# Side-chain swaps in an antibody Fv modelled against acyl carrier protein

The target is a bacterial acyl carrier protein, a small, acidic protein that holds growing acyl chains during fatty acid synthesis. The site is a largely helical surface where hydrophobic side chains lie among charged ones.

Target: MSDMIERLKKVVMAELGVSEDKIVMEASFRDDLGADSRKIFDLIMAVEDEFGIEVPDEDAVMIVTVGDAADYLKKRQV

Starting Fv: VH: QVQLQQSAAELARPGASVKMSCKASGYTFTSHAMHWVKQRPGQGLEWIGYIRPKRGNTEYNQNFKDKTTLTADKSSSTAYMQLNSLTSEDSAVYYCARLAKGSDDNYWGQGTLVTVSA VL: DIVLTQSPASLAVSLGQRATISCRASESITLMGLSFLNWFQQTPGQPPKLLIYGASNLASGVPARFSGSGSGTDFSLNIHPMEEDDTAMYFCQQSLGRRYTFGGGTKLEIK

Folding the sequences together gives this model.
Amino acid sequence: MSDMIERLKKVVMAELGVSEDKIVMEASFRDDLGADSRKIFDLIMAVEDEFGIEVPDEDAVMIVTVGDAADYLKKRQV
Amino acid sequence: QVQLQQSAAELARPGASVKMSCKASGYTFTSHAMHWVKQRPGQGLEWIGYIRPKRGNTEYNQNFKDKTTLTADKSSSTAYMQLNSLTSEDSAVYYCARLAKGSDDNYWGQGTLVTVSA
Amino acid sequence: DIVLTQSPASLAVSLGQRATISCRASESITLMGLSFLNWFQQTPGQPPKLLIYGASNLASGVPARFSGSGSGTDFSLNIHPMEEDDTAMYFCQQSLGRRYTFGGGTKLEIK
Repeated sequence: MSDMIERLKKVVMAELGVSEDKIVMEASFRDDLGADSRKIFDLIMAVEDEFGIEVPDEDAVMIVTVGDAADYLKKRQV
Repeated sequence: QVQLQQSAAELARPGASVKMSCKASGYTFTSHAMHWVKQRPGQGLEWIGYIRPKRGNTEYNQNFKDKTTLTADKSSSTAYMQLNSLTSEDSAVYYCARLAKGSDDNYWGQGTLVTVSA
Repeated sequence: DIVLTQSPASLAVSLGQRATISCRASESITLMGLSFLNWFQQTPGQPPKLLIYGASNLASGVPARFSGSGSGTDFSLNIHPMEEDDTAMYFCQQSLGRRYTFGGGTKLEIK
């Protein structure tokens, strides 16, 4: 859990150029972290590469917050 | 600035193989898929497939699955496409491209002309 | 795989008039209001150039006389007013999932 969250935060920092203190579970990628449509799909790709998973577009469009991404990753690794 | 520089035109005989390159610069090569697209003279665009350089995983159009092999060299930021068992139907321009799903972040190489003649 | 059918295959439009190009997908390419449909322009000897992404979003540097609309399976590219520089091939392209496809293309020229 904490290792997965830390890895997720690193990916978000790298892709969105935001400081770690802004990456809280309730933060919206679009509204709070400045991810436009370009950055959203690039972020999903970076998450796929980091965690070795494939995220179908149907699932990707449902991921709005950092917490949503963390929950998704938890479900995929169980 | 993002640039995709493709290798020179190829002249080949039927039955041979060719391997072309696409050198990327101006971005982190391993962060984006590299797509390949075929265009025969006076014809439309056909999506061939992509490679994700970080892990080397690929996806192919079914029509090209037995015809093509996509590879990438992370150390040189270069993607490769090999065409096998060439026929006249393979005479085309082949583009490498970085294609985005939800943005205008779209970059194309200049194309590599392959001519297959007896 | 998702088949994209463009119509017409060829279109001639007078200067200053409206050109409309249709693209129909064999299954829906819209998820939660997001459409995975792009439009490209290609002039001879050049790589394709992105005009519209996400069905209706104008790409950077593209003139406002280009517009896109549609959702689900039916999409349109509109050019109004038609200008000489708009003579080109036009392709729709879908990016839903892992396997992309292009429409067959539409040749647009001045009448």

All structures and binding outcomes here come from computation, and none is a measurement. Numbering is sequential along each chain. Each mutant is built on, and compared with, the best design so far, called the baseline.

## The heavy-chain H3 and H2 loops

The first mutant combines heavy-chain Lys101Arg and Gly102Arg in CDR-H3. Lys101 lies against target Phe41 and forms a salt bridge with target Asp57, while the Gly102 backbone hydrogen-bonds to target Ser37. The result is a large predicted loss, with no reliable binding arrangement. Adjacent arginines may crowd this spot or be repelled by target Arg38.

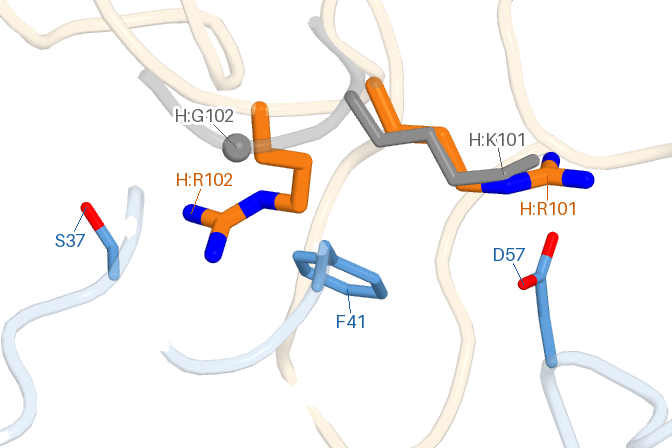
Heavy-chain Lys101Arg and Gly102Arg, overlaid on the baseline pose, with old side chains gray, new ones orange and target Ser37, Phe41 and Asp57 blue. The close-ups each come from a single predicted structure, whose polar contacts are dashed; only those that persist from model to model count as bonds in the text.

Heavy-chain Gly102Phe is paired with Lys54Asn in CDR-H2, where the lysine rests on target Asp49. This mutant is expected to be a much stronger binder and becomes the baseline. Phe102 keeps the backbone hydrogen bond and covers target Ser37 and Phe41. Asn54 still meets Asp49, and heavy-chain Arg55 reaches target Gly52. Burial of the aromatic ring is a plausible cause, although neither swap is tested alone.

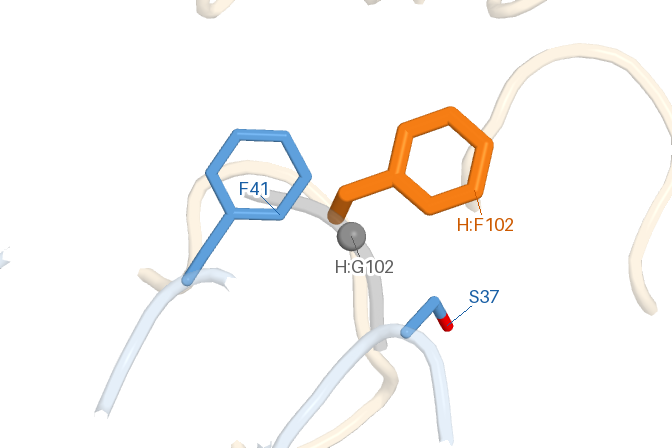
Heavy-chain Gly102Phe with target Ser37 and Phe41.

Heavy-chain Arg52Lys alters a CDR-H2 residue that lies along target Met45, hydrogen-bonds to its backbone and forms salt bridges with target Glu48 and Asp49. The swap is computed to be strongly unfavorable, leaving the binding mode uncertain. Charge alone seems insufficient, perhaps because lysine cannot span the partners that arginine's broad guanidinium group can.

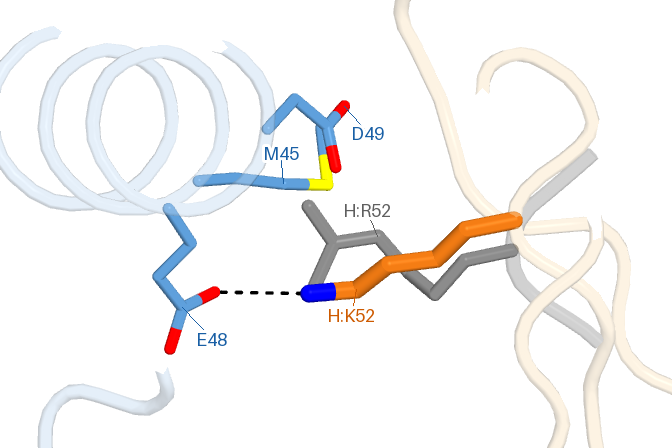
Heavy-chain Arg52Lys with target Met45, Glu48 and Asp49.

## Heavy-chain and light-chain contacts around the acidic patches

Heavy-chain Arg55Leu accompanies light-chain Leu96Arg in CDR-L3. Arg55 contacts target Gly52 and Asp49, hydrogen-bonding to the latter's backbone, and Leu96 sits against target Asp57. A large loss is predicted. Arg96 gains a salt bridge to target Glu58, but Leu55 only grazes its partners, and heavy-chain Arg52 and Phe102 lose their Met45 packing and Ser37 hydrogen bond, respectively. The new ion pair apparently cannot compensate.

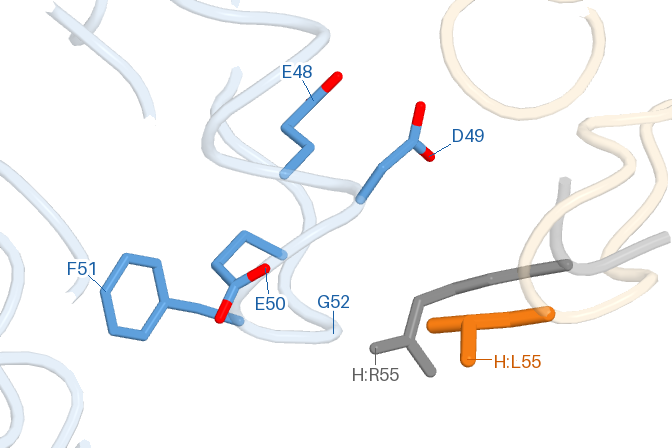
Heavy-chain Arg55Leu with target Glu48 through Gly52.

In CDR-L1, light-chain Leu31Val and Leu34Phe come together. Leu31 spans target Asp57, Glu58 and Val61, whereas Leu34 only brushes Val61 in this baseline. The mutant is expected to be a far weaker binder. Phe34 settles against Val61, but Val31 no longer reaches Asp57, and heavy-chain Asp105 leaves target Arg38. Valine's shorter reach may contribute.

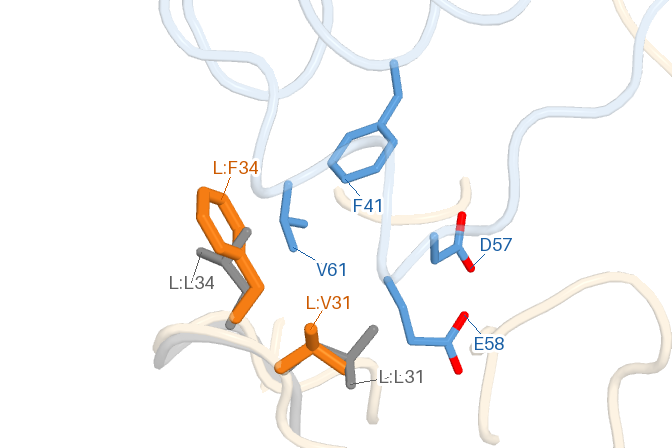
Light-chain Leu31Val and Leu34Phe with target Phe41, Asp57, Glu58 and Val61.

Heavy-chain Arg52Tyr places an aromatic ring where arginine engages target Met45, Glu48 and Asp49. This brings a large predicted loss, and the complex cannot be modelled with confidence. Tyrosine can pack and donate a hydrogen bond, but probably cannot replace the salt bridges.

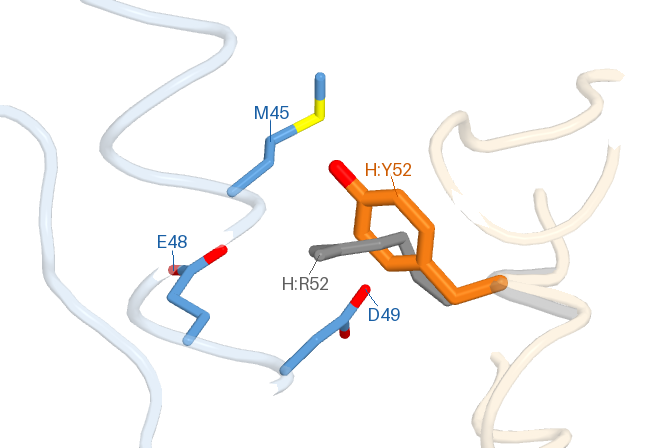
Heavy-chain Arg52Tyr, overlaid on the baseline pose, with target Met45, Glu48 and Asp49.

## The heavy-chain H1 loop and its neighbors

Heavy-chain His32Gln changes a CDR-H1 residue in only marginal contact with target Asp42 and Met45. The swap is computed to be favorable and is carried forward. Gln32 hydrogen-bonds to Asp42, and light-chain Leu34 meets target Phe41. The flexible amide likely reaches a carboxylate that the histidine ring does not engage.

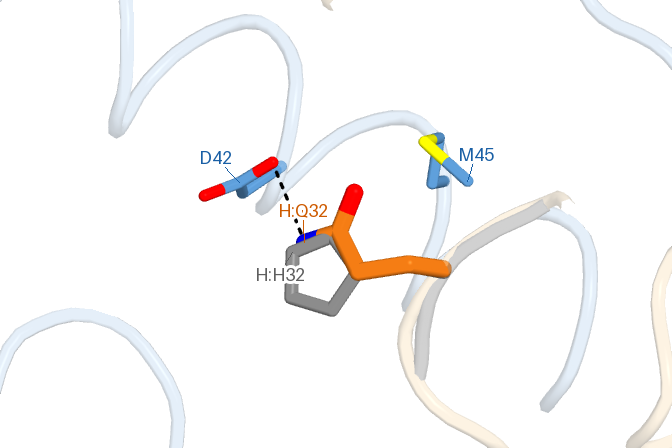
Heavy-chain His32Gln with target Asp42 and Met45.

Heavy-chain Ala33Arg and Arg52Asn move an arginine from CDR-H2 to CDR-H1, where the alanine scarcely reaches target Met45. The predicted loss is large. Arg33 takes over the Met45 packing and the salt bridge to target Glu48, while heavy-chain Asn52 and Asn54 hydrogen-bond to target Asp49. The Asp49 salt bridge and the bond to the Met45 backbone are gone, suggesting that the arginine's exact placement matters.

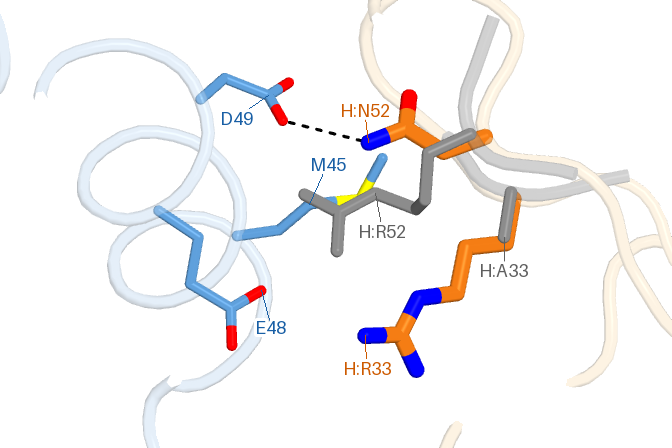
Heavy-chain Ala33Arg and Arg52Asn with target Met45, Glu48 and Asp49.

## The light-chain L3 and L1 loops, with heavy-chain positions

Light-chain Gly97Asp adds a side chain to a CDR-L3 residue whose backbone hydrogen-bonds to target Asp57. The mutant is expected to be a much weaker binder, and its placement on the target is unresolved. Repulsion from target Asp57 and Glu58 is a likely cause.

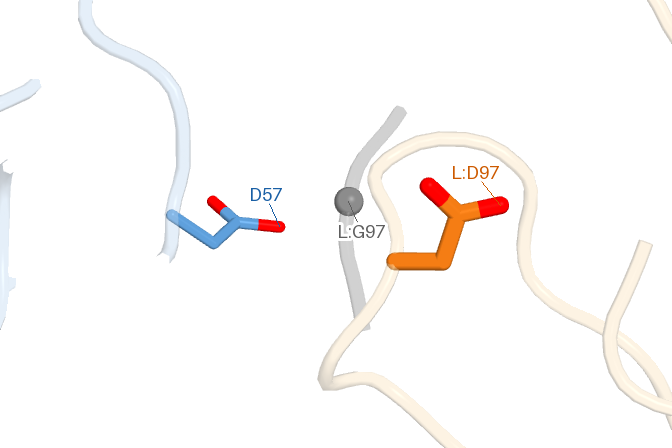
Light-chain Gly97Asp with target Asp57.

Light-chain Leu34Ile and Ser95Thr introduce β-branched residues. Leu34 rests on target Phe41, and Ser95 lies at the fringe of target Asp57. The pair is computed to be unfavorable. Thr95 stays peripheral, while Ile34 trades Phe41 for target Val61, perhaps a poorer exchange.

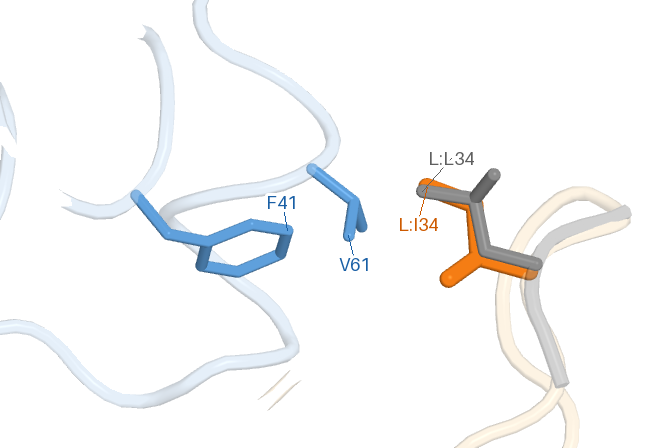
Light-chain Leu34Ile with target Phe41 and Val61.

Heavy-chain Phe102Leu, at the contact with target Ser37 and Phe41, is combined with light-chain Ser95Lys near target Asp57. A loss is predicted. Leu102 touches Phe41 and makes a backbone hydrogen bond to Ser37, but no longer packs against that serine. Lys95 forms no salt bridge, and light-chain Leu34 leaves Phe41. Reduced hydrophobic coverage may be responsible.

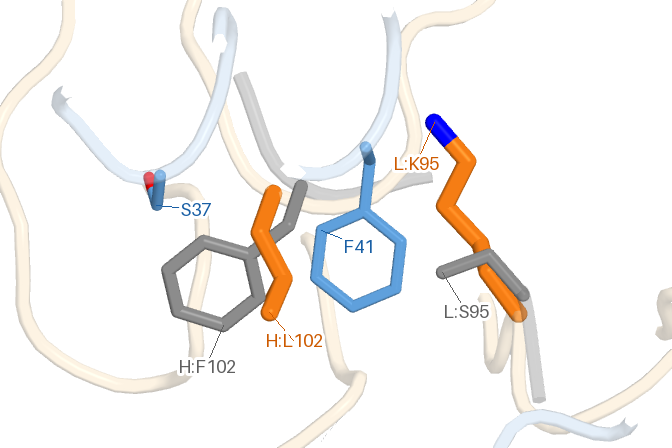
Heavy-chain Phe102Leu and light-chain Ser95Lys with target Ser37 and Phe41.

Heavy-chain Ala33Arg, at the edge of target Met45, returns with light-chain Gly97Asp, at the backbone contact with target Asp57. The combination is computed to be highly unfavorable and yields no dependable model of the complex. Asp97 alone could account for this, so the effect of Arg33 remains unclear.

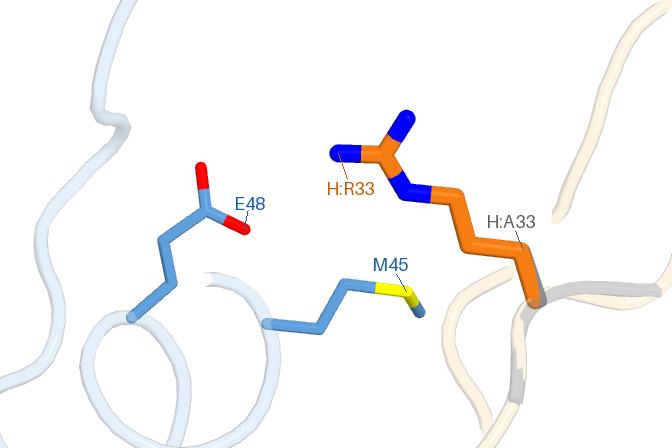
Heavy-chain Ala33Arg, overlaid on the baseline pose, with target Met45 and Glu48.

Light-chain Leu31Phe enlarges the side chain lying across target Asp57, Glu58 and Val61. A much weaker binder is expected, with no well-defined docking position. The rigid ring may not fit where leucine does. Together with the Val31 mutant, this suggests a narrow size preference.

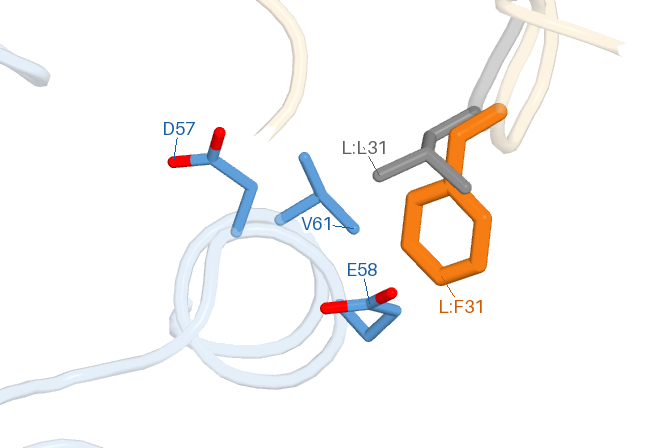
Light-chain Leu31Phe, overlaid on the baseline pose, with target Asp57, Glu58 and Val61.

Heavy-chain Arg52Pro and light-chain Gly97Leu alter the contacts with target Met45, Glu48 and Asp49 and with target Asp57, respectively. The outcome is a large predicted loss, and the interface is indeterminate. Removing Arg52 is probably sufficient, so Leu97 cannot be judged separately.

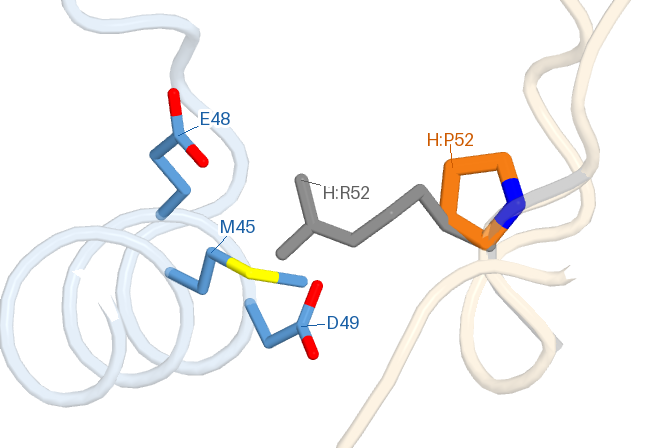
Heavy-chain Arg52Pro, overlaid on the baseline pose, with target Met45, Glu48 and Asp49.

Light-chain Ser95Glu and Gly97Asn both lie by target Asp57, which the serine skims and the glycine binds through its backbone. A gain is predicted, and both swaps enter the baseline. Asn97 keeps that bond, nestles against Asp57 and adds hydrogen bonds to the Asp57 backbone and target Glu58. Glu95 remains peripheral. The contacts point to Asn97, whose neutral amide can donate hydrogen bonds where aspartate would be repelled, but its contribution is not isolated.

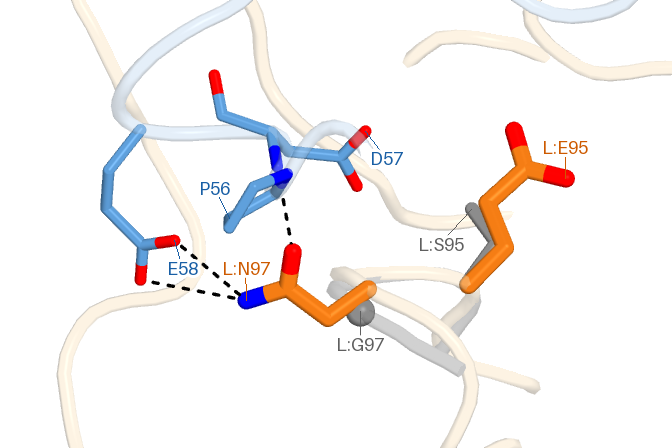
Light-chain Gly97Asn and Ser95Glu with target Pro56, Asp57 and Glu58.

Heavy-chain Phe102Ile and light-chain Leu96Ile replace residues that cover target Ser37 and Phe41 and target Asp57, respectively. The mutant is expected to be a weaker binder. Ile102 retains only Phe41, and Ile96 draws back from Asp57, so looser packing at either position may explain the result.

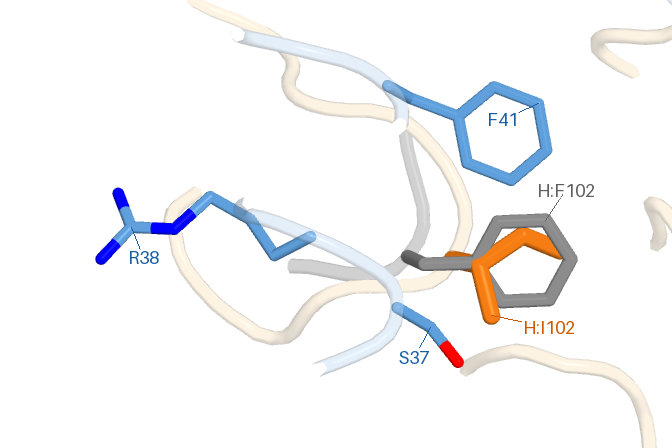
Heavy-chain Phe102Ile with target Ser37, Arg38 and Phe41.

## The assembled interface

The best design carries heavy-chain His32Gln, Lys54Asn and Gly102Phe with light-chain Ser95Glu and Gly97Asn. Its interface is modelled with confidence, and it is expected to be a much stronger binder than the starting Fv.

Final Fv: VH: QVQLQQSAAELARPGASVKMSCKASGYTFTSQAMHWVKQRPGQGLEWIGYIRPNRGNTEYNQNFKDKTTLTADKSSSTAYMQLNSLTSEDSAVYYCARLAKFSDDNYWGQGTLVTVSA VL: DIVLTQSPASLAVSLGQRATISCRASESITLMGLSFLNWFQQTPGQPPKLLIYGASNLASGVPARFSGSGSGTDFSLNIHPMEEDDTAMYFCQQELNRRYTFGGGTKLEIK

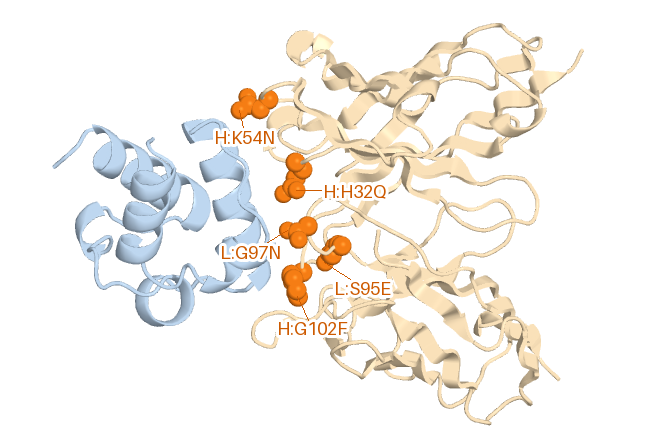
The final complex, with the target pale blue, the Fv pale orange and side chains that differ from the start as orange spheres.

The predictions favor arginine at heavy-chain 52, where it engages target Met45, Glu48 and Asp49 together. Every mutant lacking it shows a large predicted loss. Neutral amides appear to suit the other carboxylates, with heavy-chain Gln32 at target Asp42 and light-chain Asn97 at target Asp57 and Glu58.

Around target Phe41, the favored designs place an aromatic ring at heavy-chain 102, supported by light-chain Leu34 and Phe36. They retain heavy-chain Lys101 and light-chain Leu96 against target Asp57, heavy-chain Arg55 by target Asp49 and Gly52, and a medium-sized leucine at light-chain 31 against target Val61.

The predictions argue most directly against replacing heavy-chain Arg52, placing an acid at light-chain 97 or putting a bulky ring at light-chain 31. Paired swaps also caution against β-branched replacements for the packing residues, and against adding positive charge merely because the target is acidic.